Nanobody variants against mannose-6-phosphate isomerase

The target is mannose-6-phosphate isomerase, of the cupin superfamily: MKRVEKPWGYELWWAVTDRYVGKVIHVNQGQSLSLQYHHVKHESMYVVAGQAEILINDELRRMGPGEAVEVPPLTKHRLTALTDLEVMEVSTPELDDVVRLEDNYGREGTSAP

The starting nanobody, numbered sequentially along its chain: ELQLVESGGGLVQAGGSLTVSCAASGFTFSKTIMGWSRQAPGKERELVAAISSDGTTNYADTVKGRFTISRDNAKNTLYLQMNSLKPEDTAMYYCAKSGVELYDDPPYWGQGTQVTVSG

Computed backbone of the complex, before any changes:
């Protein structure tokens, strides 16, 4: 199991295989992940604890414990913690497949050489 | 030095075809997931097509059946073949590489190539 520190909280990568990845994602209250998409990675998120707001393309949805959402490839999304938040994520195995459009912590992609 | 340089854009009649390309350098292209996005004036960036290192492709519903993404790993070049073009396909087209999650390696995209569909 791998702990990955993030500016908004941390992830625990509890399954990493050539066929799927399983993560637990901890987001501190009031923090947001980047607005991002994946070229190939297909994921689903399940709220374990707390309250979340998720932007899927241009549609905003509130989610609480027991609720889930699918995020296909080429789908803009952003997860925001309304409270301290714990989310289970499962996905296809691509860990090298993120494109950030906006980021509160200066990690967005650039067009610069 | 990492670079993505799009080319091949231009003016084309509705119903016509055009191929845009993206020359990549500064990273291991053959092992990198790549994609195309586009942005029309006053609109948000729209995701168009993607291709994995093993050749698996994904397309936005708006372009399925009309656009084909491909890659030439020997030339470090990504392609987008656009057929049956419509005026709503008019946009700046951007090539992008995906970033790596483990150490927050940022994604990159180029400066774009303009495609204008008239008629």

All structures and outcomes here are computed, not measured, with each effect drawn from comparing how predicted interfaces score.

1. What does S98G+G99R do to the starting design, the first parent? In the binder's CDR3, Ser98 hydrogen-bonds to target His39 and Asp97, while Gly99 pairs its backbone with that of target Asp97 and Val98. Computed binding goes down. The design has no reliable pose, but losing the serine hydroxyl or crowding the paired backbones with arginine could each be responsible.

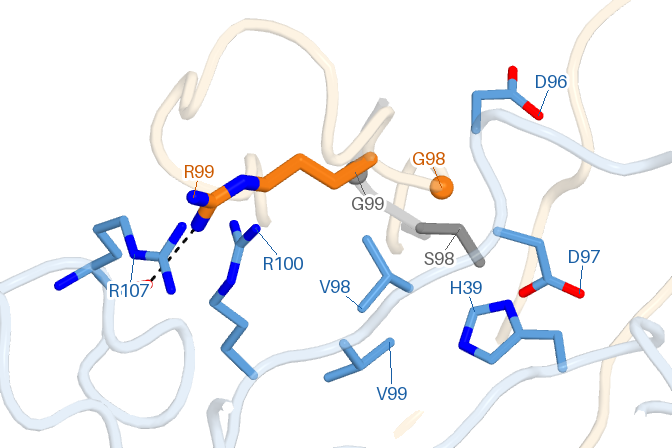
S98G+G99R near target His39 and Asp96 to Arg100, with old side chains gray, new ones orange and target residues blue. Dashes in these pictures mark polar contacts in a single prediction; some don't hold up in repeat predictions, and the text doesn't count them.

2. How does G35D+D104A fare? Binder Gly35 in CDR1 only grazes target His39, whereas Asp104 in CDR3 forms salt bridges with target Lys6, Arg100 and Arg107. This design is predicted to bind worse and cannot be placed with confidence. Alanine gives up a charge suited to that basic patch, and aspartate may not fit at position 35, but the effects are not separated.

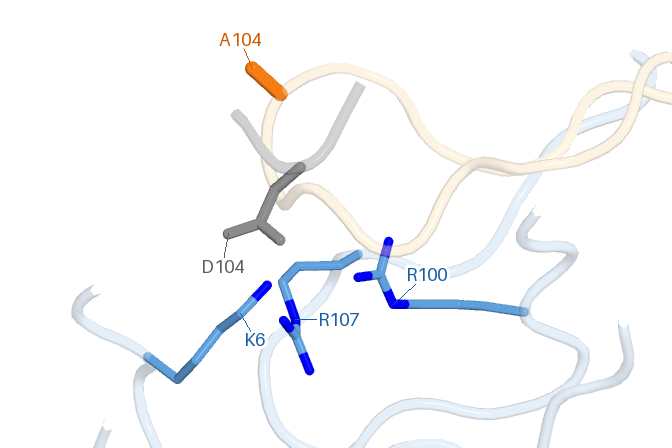
D104A laid onto the parent's pose, beside target Lys6, Arg100 and Arg107.

3. What follows from M34T+S98D? Binder Met34 in CDR1 makes marginal contact with target His39, and Ser98 hydrogen-bonds to that histidine and to target Asp97. The predicted effect is negative. No dependable pose emerges, though a carboxylate next to Asp97 would plausibly be repelled.

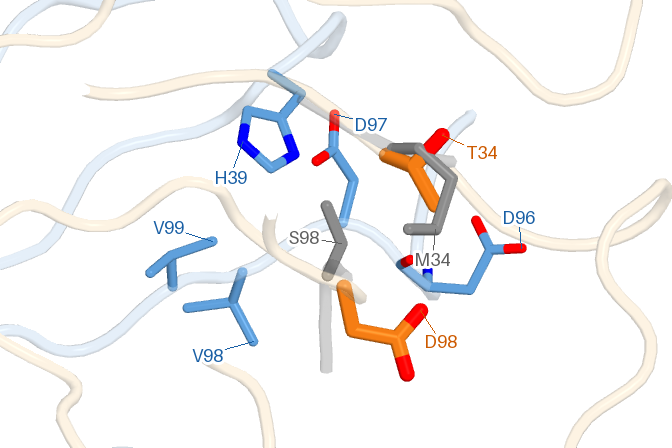
M34T+S98D overlaid on the parent's pose, with target His39 and Asp96 to Val99.

4. What happens with N58L+E101I? Binder Asn58 in CDR2 hydrogen-bonds to the backbone of target His39 and rests against Pro73. Binder Glu101 in CDR3 forms salt bridges with target Lys23 and Lys41 and backbone hydrogen bonds with Lys6 and Leu95, although it lies near the like-charged Glu11. The pair is expected to reduce affinity. The pose is uncertain, but both swaps remove polar groups that had partners, which may explain the cost.

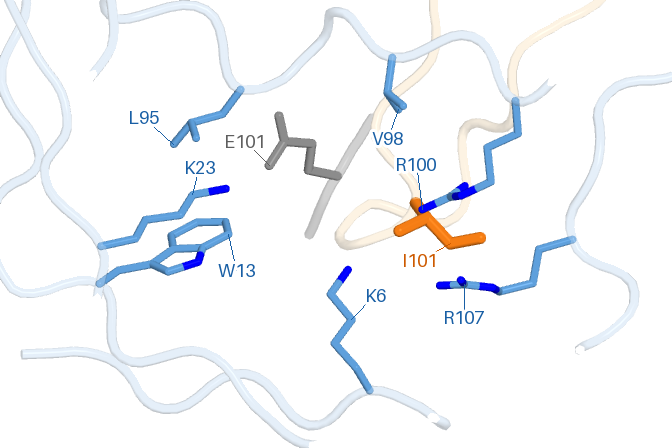
E101I set on the parent's pose, among target residues including Lys6, Lys23, Leu95 and Val98.

5. How does the interface respond to A96G+L102I in CDR3? Binder Ala96 brushes target His39, and binder Leu102 lies against target Lys2 and Trp13. The design is inferior by the score, with no trustworthy placement. Glycine may loosen the base of the loop, or the branching of isoleucine may suit Trp13 less well.

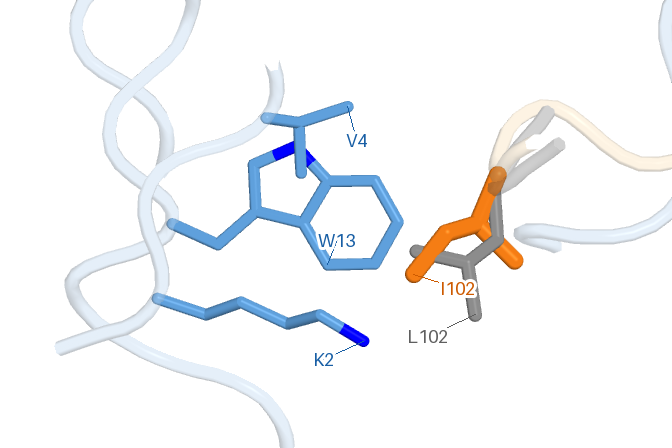
L102I with target Lys2, Val4 and Trp13.

6. What does S98D do alone? The binder's serine sits against target Asp97 and hydrogen-bonds to both it and His39. Computed binding falls, so this swap is unfavorable even without M34T. The new contacts cannot be read reliably, but the site probably prefers a small, neutral hydroxyl to an acid beside Asp97.

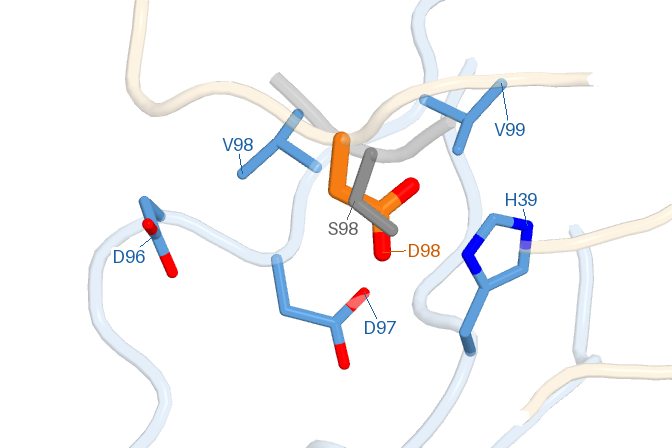
S98D with target His39 and Asp96 to Val99.

7. What is the effect of N58Y? The binder's asparagine touches target Pro73 and hydrogen-bonds to the backbone of His39. On this parent, tyrosine is predicted to bind worse, and the pose is unresolved. In this setting the ring perhaps fails to repay the loss of the amide's hydrogen bond.

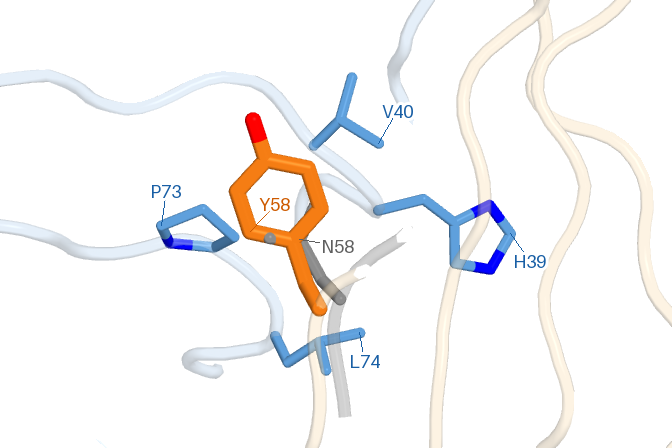
N58Y with target His39, Val40, Pro73 and Leu74.

8. How does V100L+E101Y compare with the parent? Binder Val100 leans on target Asp96, and binder Glu101 pairs with target Lys23 and Lys41. The predicted effect is negative, and the starting design remains the parent. Without a firm pose the cause is conjecture: tyrosine cannot replace the salt bridges, and leucine adds nonpolar bulk beside an acid.

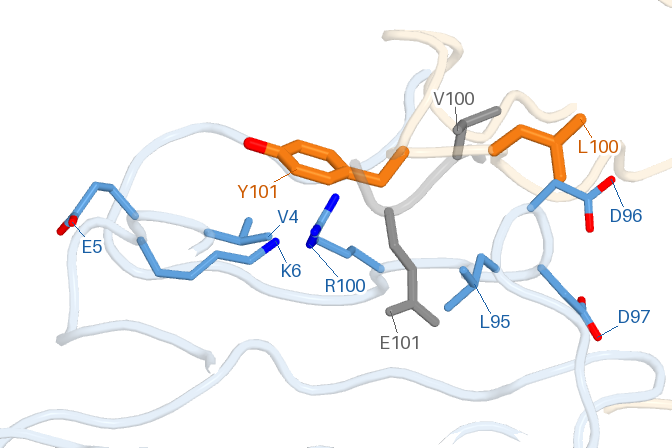
V100L+E101Y laid onto the parent's pose, near target Lys6, Leu95, Asp96 and Asp97.

9. What comes of S53K? Binder Ser53 in CDR2 has no lasting contact with the target. Computed binding goes up sharply, and this design becomes the parent. Lys53 forms a salt bridge with target Asp96, which suggests that its length and positive charge let it engage an acid that serine could not reach.

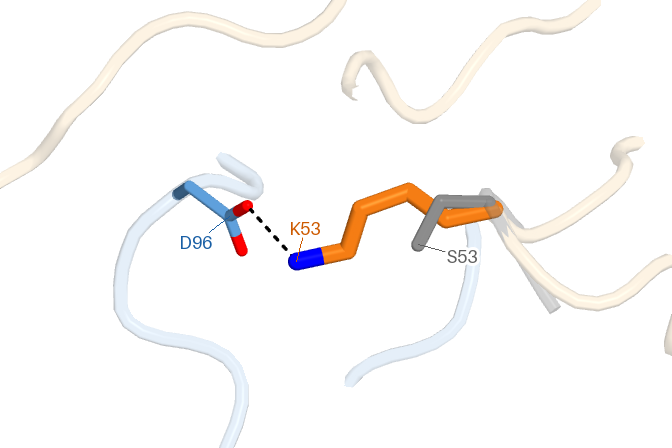
S53K with target Asp96.

10. What does Y103D change? Binder Tyr103 in CDR3 makes no consistent contact with the target. Predicted binding stays about the same, and the parent keeps its tyrosine. Asp103 does form salt bridges with target Lys6, Arg100 and Arg107, so the contacts alone do not explain the result. Binder Asp104 engages that patch in the starting design, and another acid may add little.

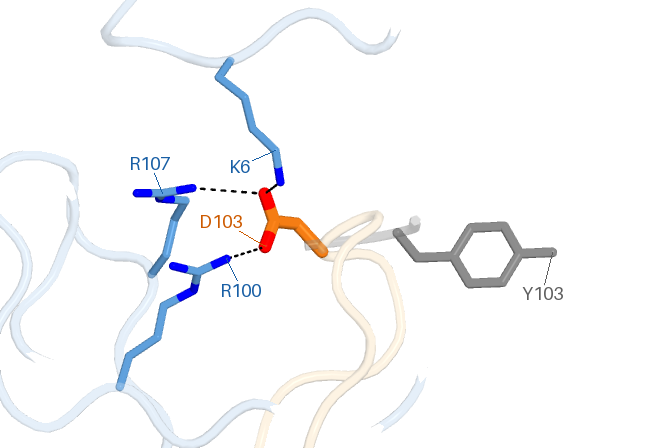
Y103D with target Lys6, Arg100 and Arg107.

11. Where does M34L+N58Y rank? Binder Met34 grazes target His39, while binder Asn58 hydrogen-bonds to the His39 backbone and contacts target Pro73 and Leu74. The design is superior by the score and becomes the parent. Leu34 still only brushes His39, Tyr58 lies against target Val40 and Pro73, and binder Pro107 gains contact with target Thr110. The ring plausibly suits the nonpolar valine and proline. Yet N58Y alone is unfavorable in design 7, so its value may depend on Leu34 or Lys53, and neither new swap can take sole credit.

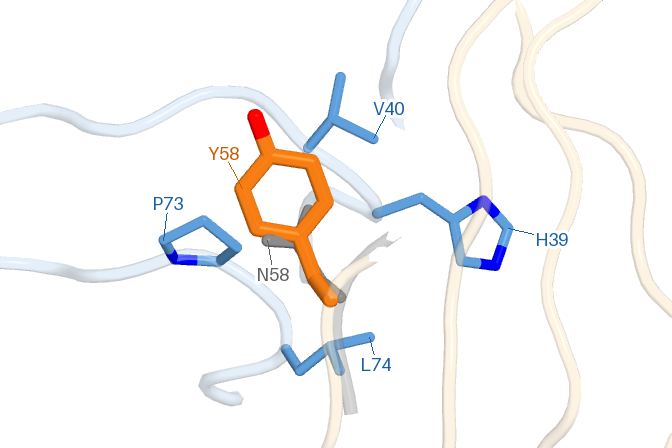
N58Y beside target His39, Val40, Pro73 and Leu74.

12. What happens with S98Y+E101T? Binder Ser98 holds its hydrogen bonds to target His39 and Asp97, and binder Glu101 its salt bridges to target Lys23 and Lys41. The swaps are expected to reduce affinity greatly, and no credible pose remains. Tyrosine is probably too large for the serine's site, and threonine lacks the charge and reach of glutamate.

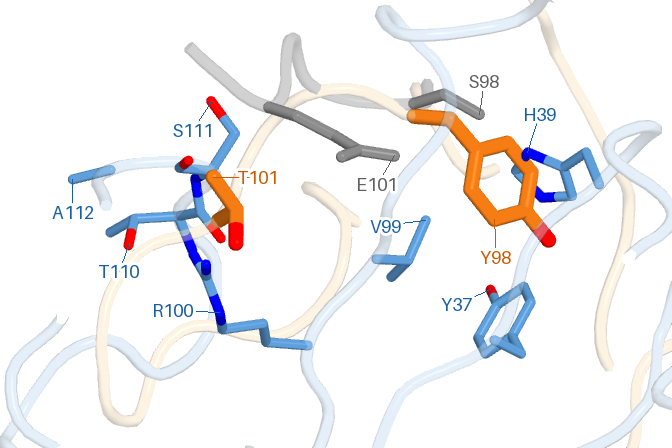
S98Y+E101T overlaid on the parent's pose, near target Tyr37, His39, Val99 and Arg100.

13. How does G35K fare? Binder Gly35 has no side chain and only just meets target His39. The design is predicted to bind far worse, and its placement is unreliable. Since aspartate here is also part of an unfavorable design, lack of room is a likelier cause than the sign of the charge.

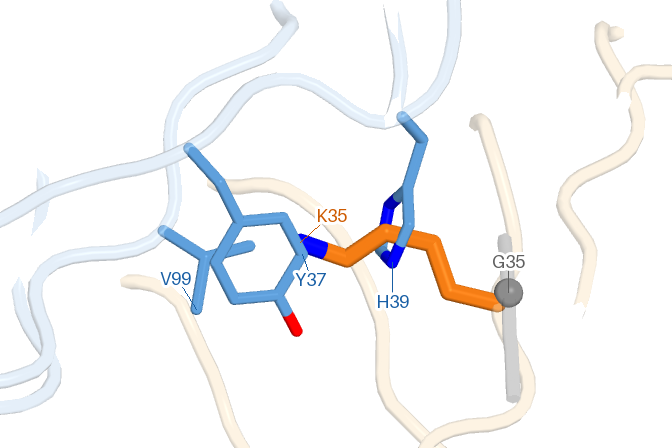
G35K set on the parent's pose, with target Tyr37, His39 and Val99.

14. What does V100S+Y103D do? In this parent, binder Val100 rests on target Asp96, and both it and binder Tyr103 make backbone hydrogen bonds with target Ser111. The pair is expected to enhance affinity and is carried forward. Ser100 lightly touches target Leu95, Asp96 and Val98, while Asp103 forms salt bridges with target Lys6, Arg100 and Arg107. Other loop contacts shift: binder Glu101 gains a backbone hydrogen bond to Lys6 and leaves Val98, and binder Tyr108 replaces Pro106 against target Thr110. Y103D alone is neutral on an earlier parent, so the gain may come from the serine or from the combination.

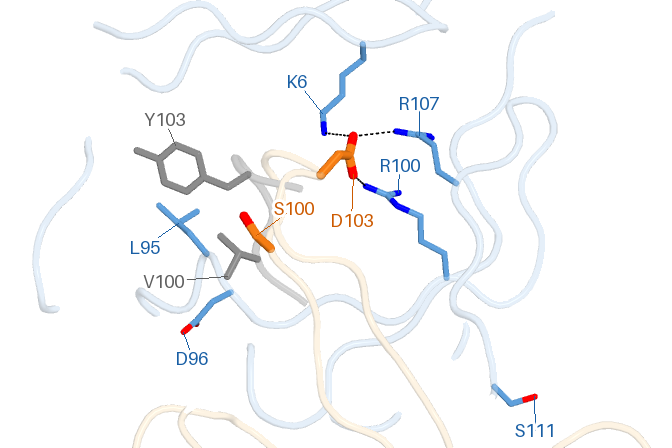
V100S+Y103D with target Lys6, Leu95, Asp96, Arg100, Arg107 and Ser111.

15. What is the effect of S100I? Binder Ser100 makes only glancing contact with target Leu95, Asp96 and Val98. Computed binding goes down steeply, so serine stays. Ile100 presses against Asp96, and binder Glu101 regains contact with Val98, much as with valine at position 100. A branched, nonpolar side chain may shield the acid from water without offering it a polar partner, so closer contact need not help.

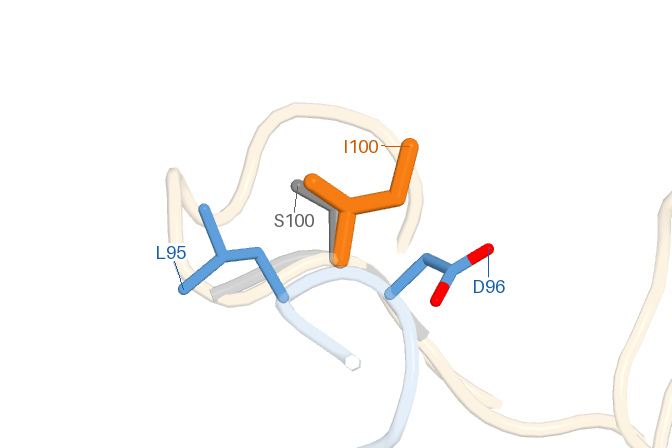
S100I with target Leu95 and Asp96.

16. What follows from G99D? Binder Gly99 makes backbone-to-backbone hydrogen bonds with target Asp97 and Val98. The predicted effect is negative, and the parent stands. Asp99 keeps those bonds and binder Trp109 gains contact with target Leu101, but binder Asp103 loses its salt bridges to target Arg100 and Arg107, and binder Pro107 leaves target Val99. A side chain here seems to disturb the rest of the loop, which would also fit design 1.

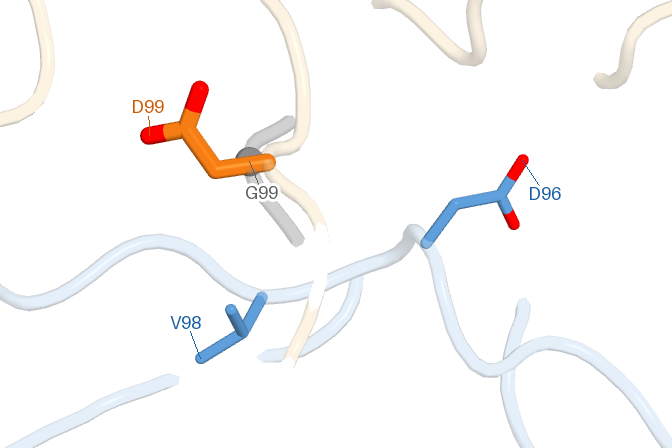
G99D with target Asp96 and Val98.

The best overall is design 14, which carries M34L+S53K+N58Y+V100S+Y103D and is predicted, with a confident interface, to bind far better than the start: ELQLVESGGGLVQAGGSLTVSCAASGFTFSKTILGWSRQAPGKERELVAAISKDGTTYYADTVKGRFTISRDNAKNTLYLQMNSLKPEDTAMYYCAKSGSELDDDPPYWGQGTQVTVSG

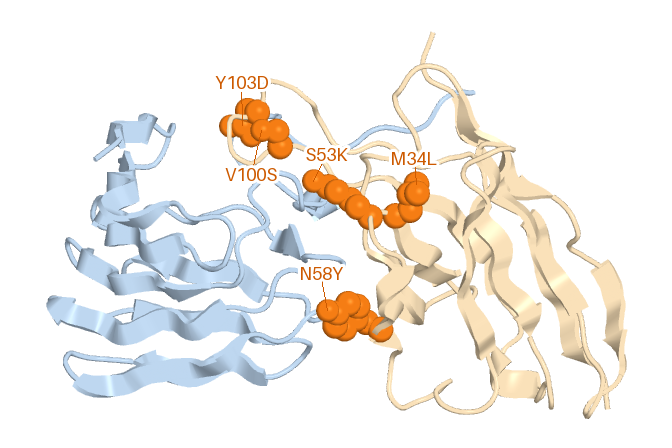
The whole final complex, with the target pale blue, the binder pale orange and side chains that differ from the start as orange spheres.

The predictions favor a binder that matches this target's charged patches. The clearest gain is lysine at binder position 53, facing target Asp96. In CDR3, they favor Glu101 toward target Lys23 and Lys41, and an acid toward target Lys6, Arg100 and Arg107, supplied by Asp104 at the start and Asp103 at the end. The support for these acids comes from contacts and paired swaps, so it is less direct.

Around the charges, the modelled interface uses nonpolar and aromatic side chains: binder Ile33 against target His39 and Val40, binder Leu47 against target Tyr37 and Leu74, binder Leu102 against target Trp13, and binder Pro107 and Trp109 against target Val99. Binder Tyr58 is favored only in the company of Leu34 and Lys53.

Where the binder approaches target His39 and Asp96 to Val98, the predictions favor small residues: glycine at 35 and 99, a hydrogen-bonding serine at 98, and serine at 100. They argue against bulk or charge at 35, 98 and 99, a large nonpolar side chain at 100, and giving up the acid at 101.